# Editing a minibinder against a Pseudomonadaceae antibiotic biosynthesis monooxygenase

The starting design is a 76-residue minibinder that lays its fourth helix across helices and a strand of its target, an antibiotic biosynthesis monooxygenase from Pseudomonadaceae.

Target: MSPSAIAIVRVQAFPGQGSALGAHLNELLDQVRQQPGCQSGELRALAADRWQVQTRWASQADLEAHLSGSKAQQWLGRLGCGELAQGLEFESRSAD

Starting design: SSFKERLREKFKAKVREKFPDRAEEIVKKIDEFLEDVPDDPTDPPKLNEGFIELFKDLPALLLPYFVAVILAVRNQ

Folding the sequences together gives this model.
């Protein structure tokens, strides 16, 4: 059996954009929770301008299929344009 | 160029860290991708379109790492 996977994204907003970033990430997370194999998704404020998204997936393959999808690529690409975010960190690992 | 060279250096470093067994293969694809990227740090949407094409051939897990690199290079 393949182990489940956890993905963690931490996003640093530009100053003054913390609330806008949080609202955007919350809307995205509603869509992510509907993706095949997504077991949970949590949004947590780490600071006024820093957010954490944590998602759990039934398998590594489900996570990778999500990241290969056009919505995930467009969303991550939009963050890369720097409209809301000035920094991003990513981790993934197997869940026990 | 300074912008493209910084992207290339940081992309390749992350690939070697996360996928050492496939690093040489992936680095070659990154070099090919960067040939088509404008050396213009003020136009990131074209880089985003290129990301979609690039990731058809790469491990999907690299996508968020590359976004992190783009943001780091742009904000230095």
């Amino acid at each position: 059996m393949s182990p489940s996977a956890i993905a963690i994204v931490r996003v640093q907003a530009f100053p003054g954009q913390g609330s806008a970033l949080g609202a955007h990430l919350n809307e995205l997370l509603d869509q992510v929770r509907q993706q095949p194999g997504c077991q949970s998704g949590e949004l947590r404020a780490l600071a006024a301008d820093r957010w954490q998204v944590q998602t759990r997936w039934a398998s590594q393959a489900d996570l990778e299929a999500h990241l290969s999808g056009s919505k995930a690529q467009q969303w991550l690409g939009r963050l890369g344009c720097g409209e809301l975010a000035q920094g991003l960190e990513f981790e993934s690992r197997s869940a026990d | 160029s300074s912008f493209k060279e910084r992207l290339r250096e940081k992309f390749k470093a992350k690939v070697r860290e996360k996928f050492p067994d496939r690093a040489e293969e992936i680095v070659k694809k990154i070099d090919e991708f960067l040939e088509d990227v404008p050396d213009d740090p003020t136009d990131p949407p074209k880089l985003n379109e290129g990301f979609i094409e690039l990731f058809k051939d790469l491990p999907a897990l690299l996508l968020p790492y590359f976004v992190a690199v783009i943001l780091a290079v742009r904000n230095q």

Along that helix, the binder's Leu63, Pro64 and Val67 gather around target Leu76, while Leu61, Pro64 and Tyr65 meet target Phe90. Farther on, Ala68 and Leu71 cover target Leu88, and Arg74 and Asn75 hydrogen-bond to the target backbone. Residues belong to the binder unless marked as the target's.

All structures and outcomes here are computed, and none has been checked by experiment. Each variant is made from, and compared with, the best design so far, called the working design.

## P64Y+R74K

After P64Y+R74K, does the binder attach to the target better than before?

Prediction: No, it attaches far less well. Pro64 originally touches target Leu76 and Phe90, while Arg74 hydrogen-bonds to the backbone of target Gly80 and leans on target Cys81. The variant cannot be placed reliably, so there are no new contacts to read, and neither edit can be blamed alone.

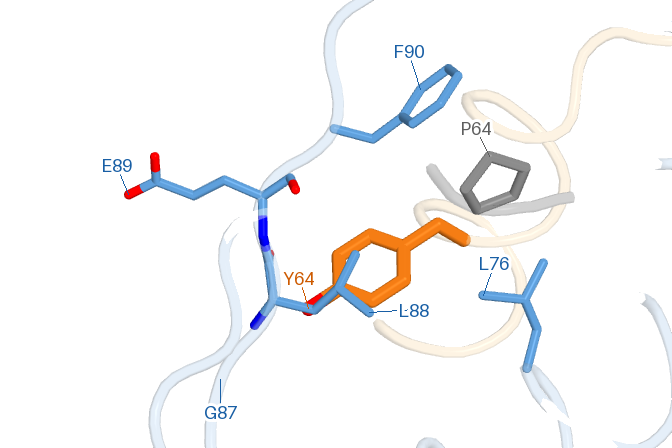
P64Y is overlaid on the earlier pose near target Leu76 and Phe90, with the old side chain gray, the new one orange and target residues blue. These views use one predicted model apiece and draw its polar contacts as dashes; the text goes by what most predictions agree on, which may be fewer bonds.

## L71Q

For binding, is the L71Q variant an upgrade or a downgrade?

Prediction: A downgrade. Leu71 rests against target Gly80, Gln86, Gly87 and Leu88. Glutamine gives up the packing against target Leu88 but hydrogen-bonds to its backbone and that of target Ala85, while Val67 shifts from target Leu76 to target Leu88. The new bonds may not repay the cost of stripping water from an amide.

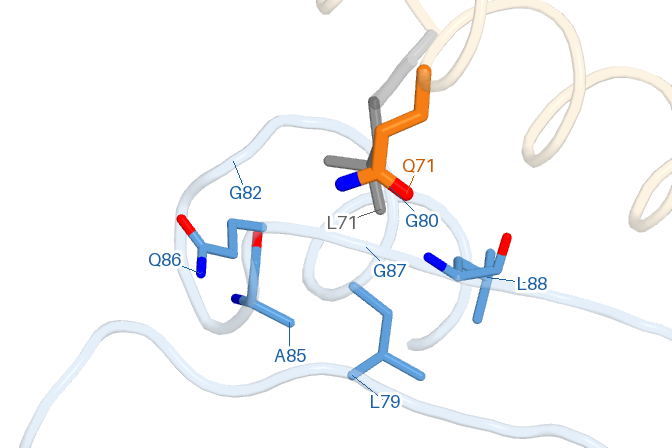
L71Q is shown with target Gly80, Ala85, Gln86, Gly87 and Leu88.

## I52N

Is the I52N variant worse at binding than the working design?

Prediction: No, it is equivalent. Ile52, in the third helix, lies against target Gln73, which asparagine only grazes. Leu71 also loses touch with target Leu88. Neither contact appears decisive, and the edit is not kept.

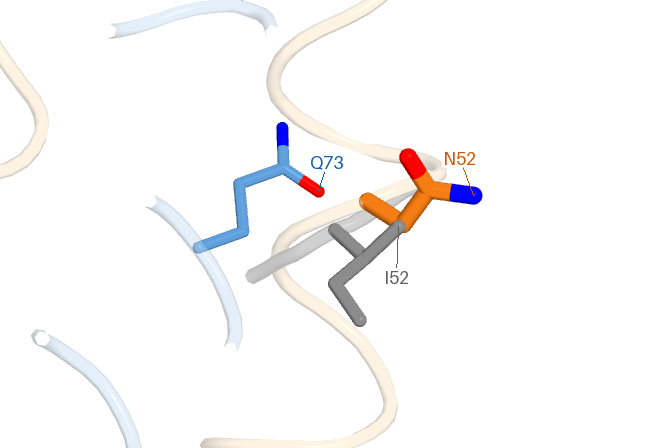
I52N is shown beside target Gln73.

## L71Q+R74V

If you tried L71Q+R74V, what would you anticipate for binding?

Prediction: A large decline. The edits replace both the leucine lying on the target strand and the arginine bonded to target Gly80, and no dependable bound arrangement emerges. Since L71Q alone costs less, valine probably adds to the damage, being short and unable to form a side-chain hydrogen bond.

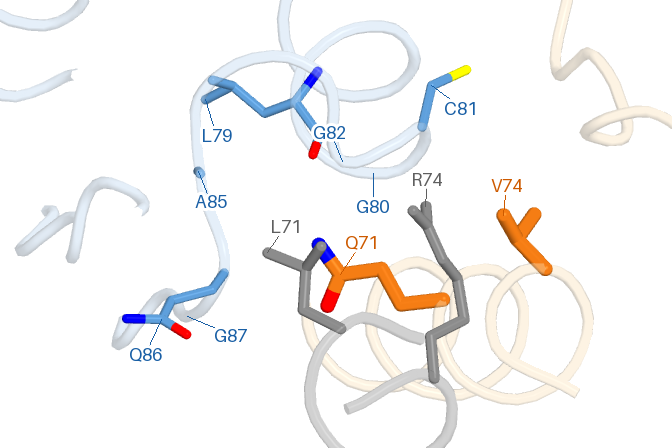
L71Q+R74V is overlaid on the earlier pose near target Gly80, Cys81 and Gln86.

## I52S

Does I52S make the binder attach better?

Prediction: No, about as before. Like asparagine, serine keeps only a faint contact with target Gln73, while Asn75 picks up target Phe14. Position 52 seems to tolerate small polar residues without profiting from them, and isoleucine stays.

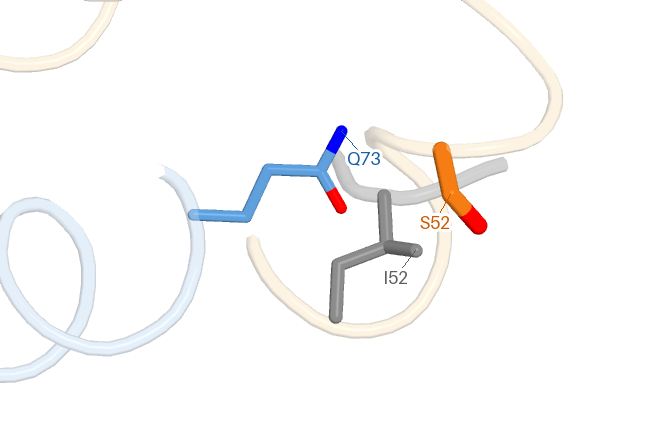
I52S is shown beside target Gln73.

## N48T+L63F

Is N48T+L63F an upgrade or a downgrade for binding?

Prediction: Neither; a sideways move. In the third helix, position 48 trades a glancing contact with target Cys81 for one with target Gly77. Phe63 meets target Gln73 and Leu76 just as leucine does, and Leu71 slips off target Leu88. The starting sequence remains the working design.

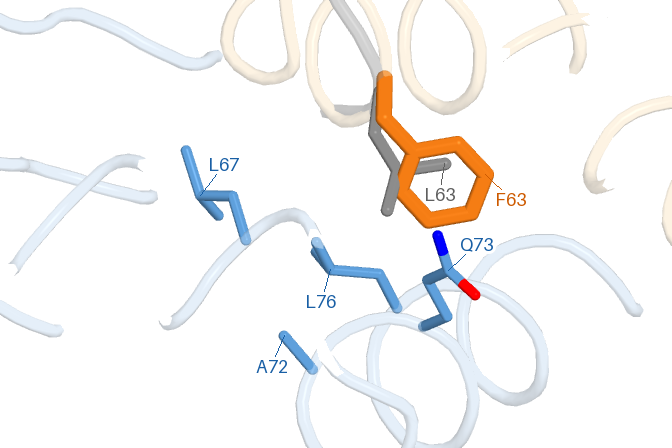
L63F is shown with target Leu67, Ala72, Gln73 and Leu76.

## L61E+P64Y

Does the L61E+P64Y variant bind worse than the working design?

Prediction: No, it binds better, and both edits are carried forward. Glu61 keeps leucine's contact with target Phe90 and adds a hydrogen bond to target Ser92. Tyr64 retains proline's partners, target Leu76 and Phe90, and reaches target Leu67, touching it and hydrogen-bonding to its backbone.

Elsewhere, Ala60 gains a backbone hydrogen bond to target Glu64, Leu47 meets target Leu76 and Val67 meets target Leu79, though Ile52, Leu63 and Leu71 shed contacts. Neither edit earns the credit alone. Because P64Y fares badly alongside R74K, its companion edit evidently matters.

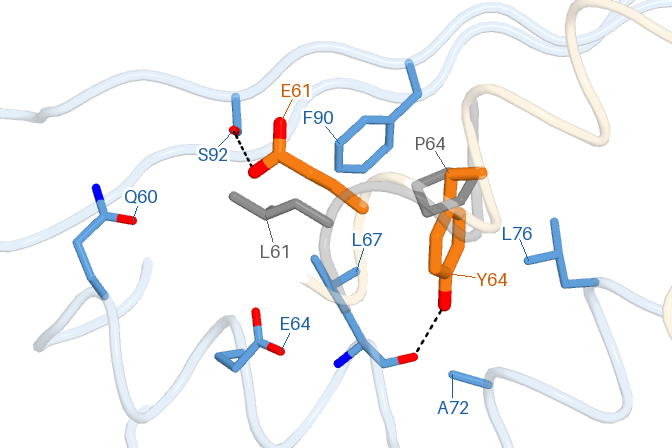
L61E+P64Y is shown with target Glu64, Leu67, Leu76, Phe90 and Ser92.

## A72S

What would you expect A72S to do to binding?

Prediction: Essentially no change. Although position 72 lies on the binding helix, neither alanine nor serine makes lasting contact with the target. The added hydroxyl apparently has nothing to engage, and the edit is dropped.

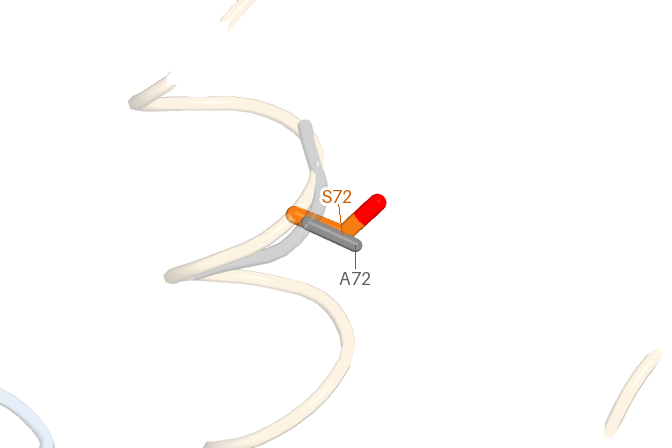
A72S is shown with no target residue close enough to draw.

## Y65M

After Y65M, does the binder hold the target better?

Prediction: No, far less well. Tyr65 sits against target Phe90, whereas methionine finds no stable partner. Tyr64 also loses its hydrogen bond, and Val67 leaves target Leu79 and Gly80. The aromatic pairing may brace this stretch of helix in a way a flexible side chain cannot.

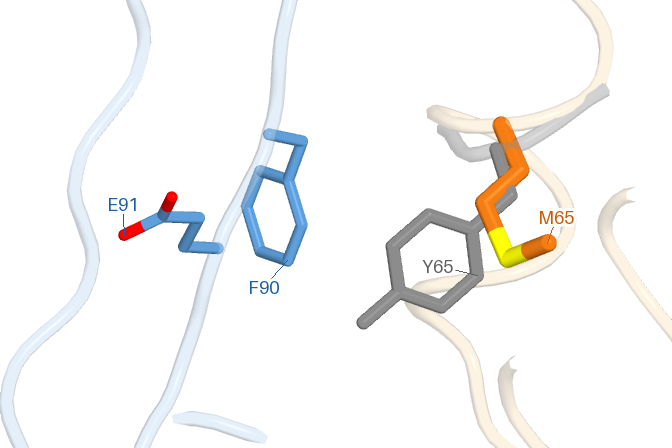
Y65M is shown with target Phe90 and Glu91.

## L63Y

For binding, would you call L63Y an upgrade or a downgrade?

Prediction: An upgrade, and it joins the working design. Leu63 rests on target Gln73, while tyrosine only brushes target Leu67, Gln73 and Leu76. These light contacts do not explain the gain.

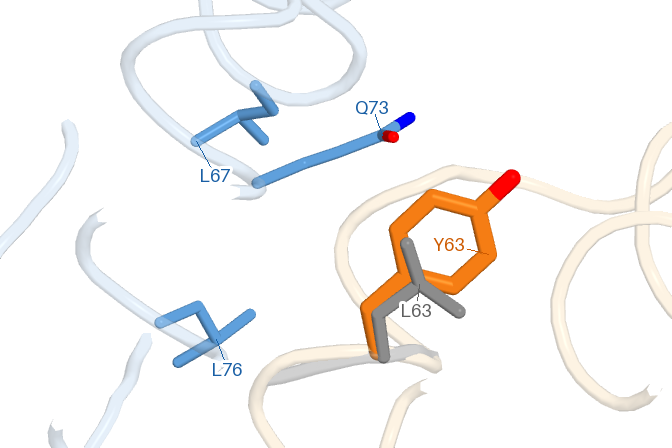
L63Y is shown with target Leu67, Gln73 and Leu76.

## Y64W

Is the Y64W variant a worse binder than the working design?

Prediction: Yes, far worse. Tryptophan keeps tyrosine's contacts with target Leu67, Leu76 and Phe90, adds target Val9 and Trp75, and hydrogen-bonds to the backbone of target Leu67. However, Ala60 loses its hold on target Glu64 and Ser68, Val67 leaves target Leu79, and Glu61 comes near the like charge of target Glu64. The larger ring seems to win contacts at its neighbours' expense.

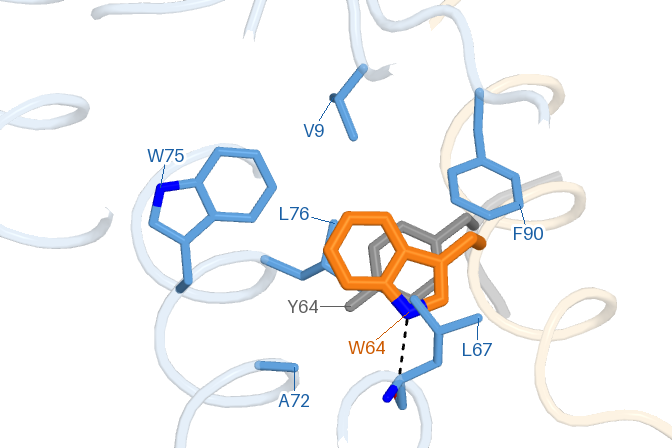
Y64W is shown with target Val9, Leu67, Trp75, Leu76 and Phe90.

## L71Y+R74W

If you made L71Y+R74W, how would you expect binding to respond?

Prediction: A large decline. Tyr71 keeps leucine's contacts with target Gln86 and Gly87, adds target Leu88, and bonds to the backbone of target Leu79 and Gly80. Trp74 loses arginine's light touch around target Cys81, and Val67 parts from target Leu79. Even with a new salt bridge from Lys18 to target Glu91, the paired rings may be too bulky here.

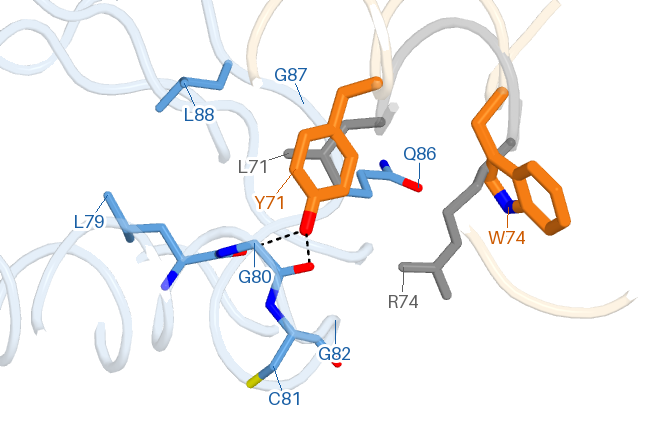
L71Y+R74W is shown with target Leu79, Gly80, Cys81, Gln86 and Leu88.

## Y64H+L71N

Does the binder attach better after Y64H+L71N?

Prediction: No, far less well. Tyr64 normally nestles among target Leu67, Leu76 and Phe90, and Leu71 covers target Gln86 and Gly87. With smaller, more polar residues at both sites, the variant has no trustworthy placement. Lost hydrophobic surface is a plausible cause, though each edit's share is unknown.

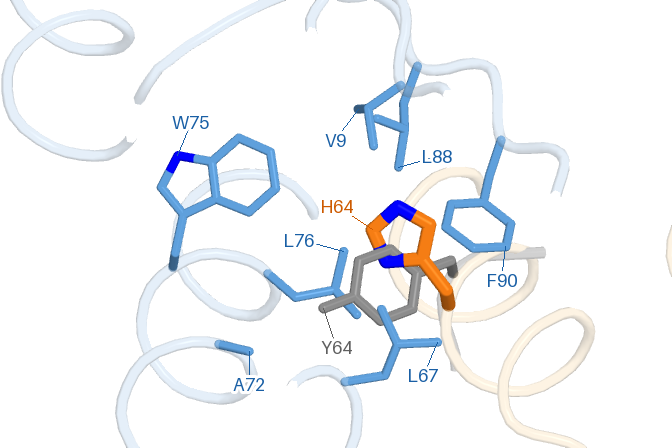
Y64H is overlaid on the earlier pose near target Leu67, Leu76 and Phe90.

## Y64I

Is Y64I a step up or a step down for binding?

Prediction: A large step down. Isoleucine still touches target Leu67, Leu76 and Phe90, and Arg74 regains its bond to target Gly80, but Val67 loses target Leu79. Hydrophobicity alone seems insufficient: a short, branched side chain probably fills this space less well than tyrosine's long, flat one.

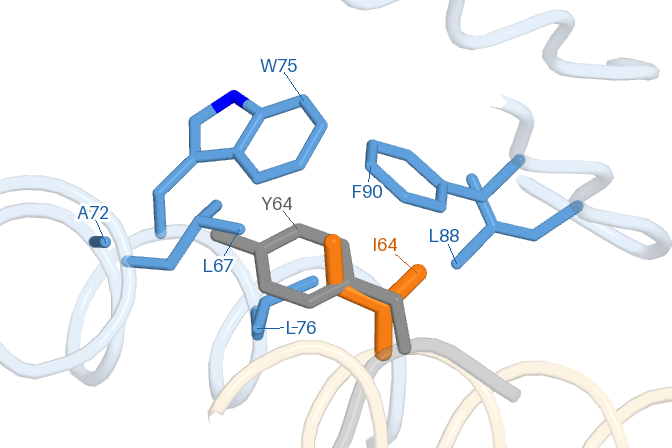
Y64I is shown with target Leu67, Leu76 and Phe90.

## L71H

Does the L71H variant bind worse than the working design?

Prediction: Yes, it is worse. Histidine preserves leucine's contacts with target Gln86 and Gly87 and hydrogen-bonds to the backbone of target Leu79 and Gln86, but Ala68 loses target Leu88. As with glutamine, extra hydrogen bonds appear to be a poor exchange for leucine's nonpolar fit.

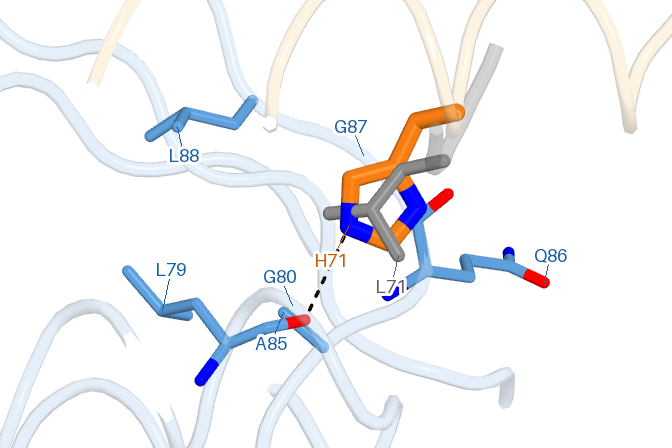
L71H is shown with target Leu79, Gln86, Gly87 and Leu88.

## P45R

What outcome for binding would you anticipate from P45R?

Prediction: An improvement, so the edit is kept. Pro45, in the third helix, has no lasting target contact, and arginine only skims target Cys81. Meanwhile Pro44 settles against that cysteine, Tyr63 takes over from Leu47 at target Leu76, and Leu71 reaches target Leu79. The benefit may therefore be indirect, arising from a small adjustment in how the helices sit.

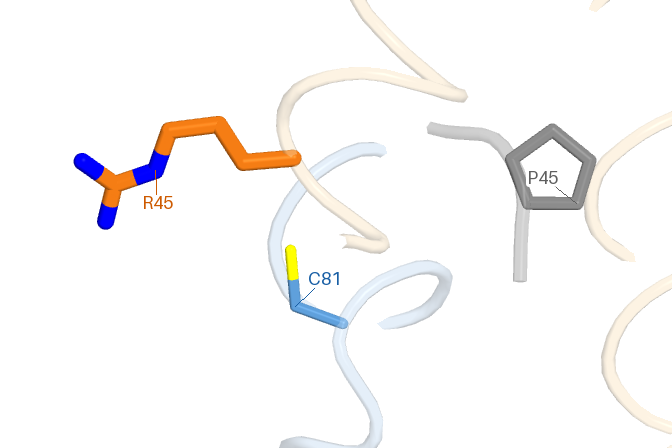
P45R is shown near target Cys81, with the old binder overlaid on the new pose.

## N48T

With N48T, does the binder attach better than before?

Prediction: No, it attaches less well. Asn48 lightly touches target Gly77, Gly80 and Cys81. Threonine grazes only the glycines, while Arg45 closes on the cysteine. These small shifts do not clearly explain the loss. The same edit is neutral alongside L63F in the starting design, so context may matter.

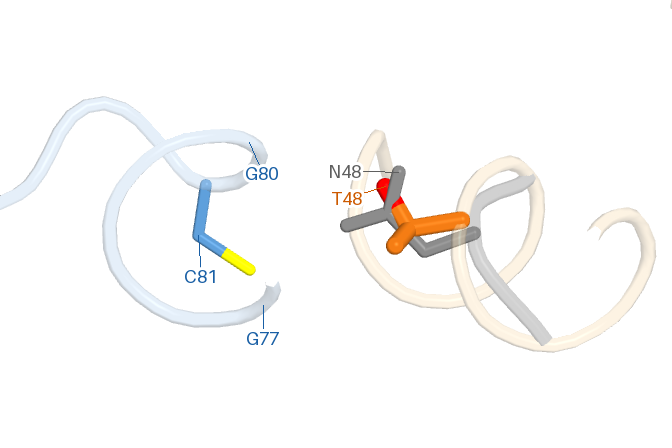
N48T is shown with target Gly77, Gly80 and Cys81.

## L58N

For binding, is the L58N variant an upgrade or a downgrade?

Prediction: A large downgrade. Leu58 lies in a loop and scarcely reaches target Glu64, yet with asparagine the binder finds no convincing position. So faint a contact cannot account for this; perhaps leucine supports the loop leading into the binding helix.

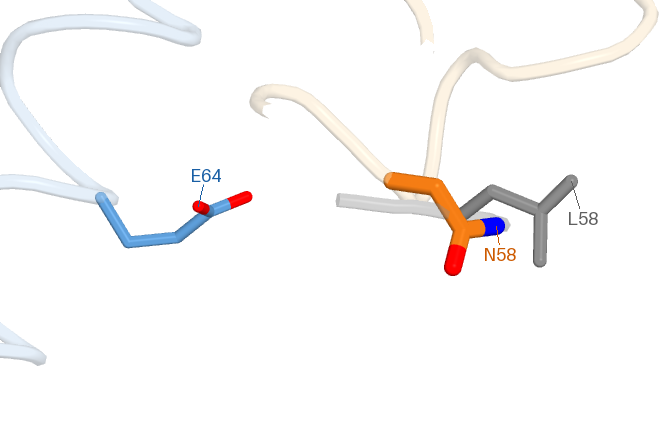
L58N is overlaid on the earlier pose near target Glu64.

## What this target wants from a binder

The best design overall carries P45R+L61E+L63Y+P64Y. Its interface is modelled with confidence, and it is predicted to bind far better than the start.

Final design: SSFKERLREKFKAKVREKFPDRAEEIVKKIDEFLEDVPDDPTDPRKLNEGFIELFKDLPAELYYYFVAVILAVRNQ

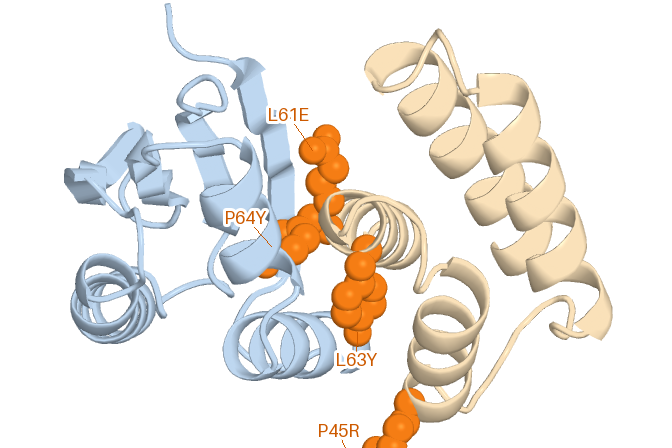
The final complex is shown with the target pale blue, the binder pale orange and the side chains that differ from the start as orange spheres.

The predictions favor a fourth helix with an aromatic centre: Tyr64 among target Leu67, Leu76 and Phe90, Tyr65 against target Phe90, and Tyr63 beside target Gln73 and Leu76. Aliphatic Val67, Ala68 and Leu71 extend the nonpolar cover over target Leu79 and Leu88.

Hydrogen bonds secure both ends of this stretch. At one, the Ala60 backbone meets target Glu64 and Glu61 meets target Ser92. At the other, Arg74 and Asn75 reach the backbone of target Gly80 and Gln86. Outside this helix, the predictions favor Arg45, Asn48 and Leu58, while positions 52 and 72 are indifferent to the small polar residues tried.

They disfavor tryptophan or isoleucine at 64, methionine at 65 and polar replacements for Leu71. Arg74 is prudent to keep, although it is only ever replaced alongside another edit. Above all, they favor preserving the fit of the whole helix over collecting extra contacts at any one side chain.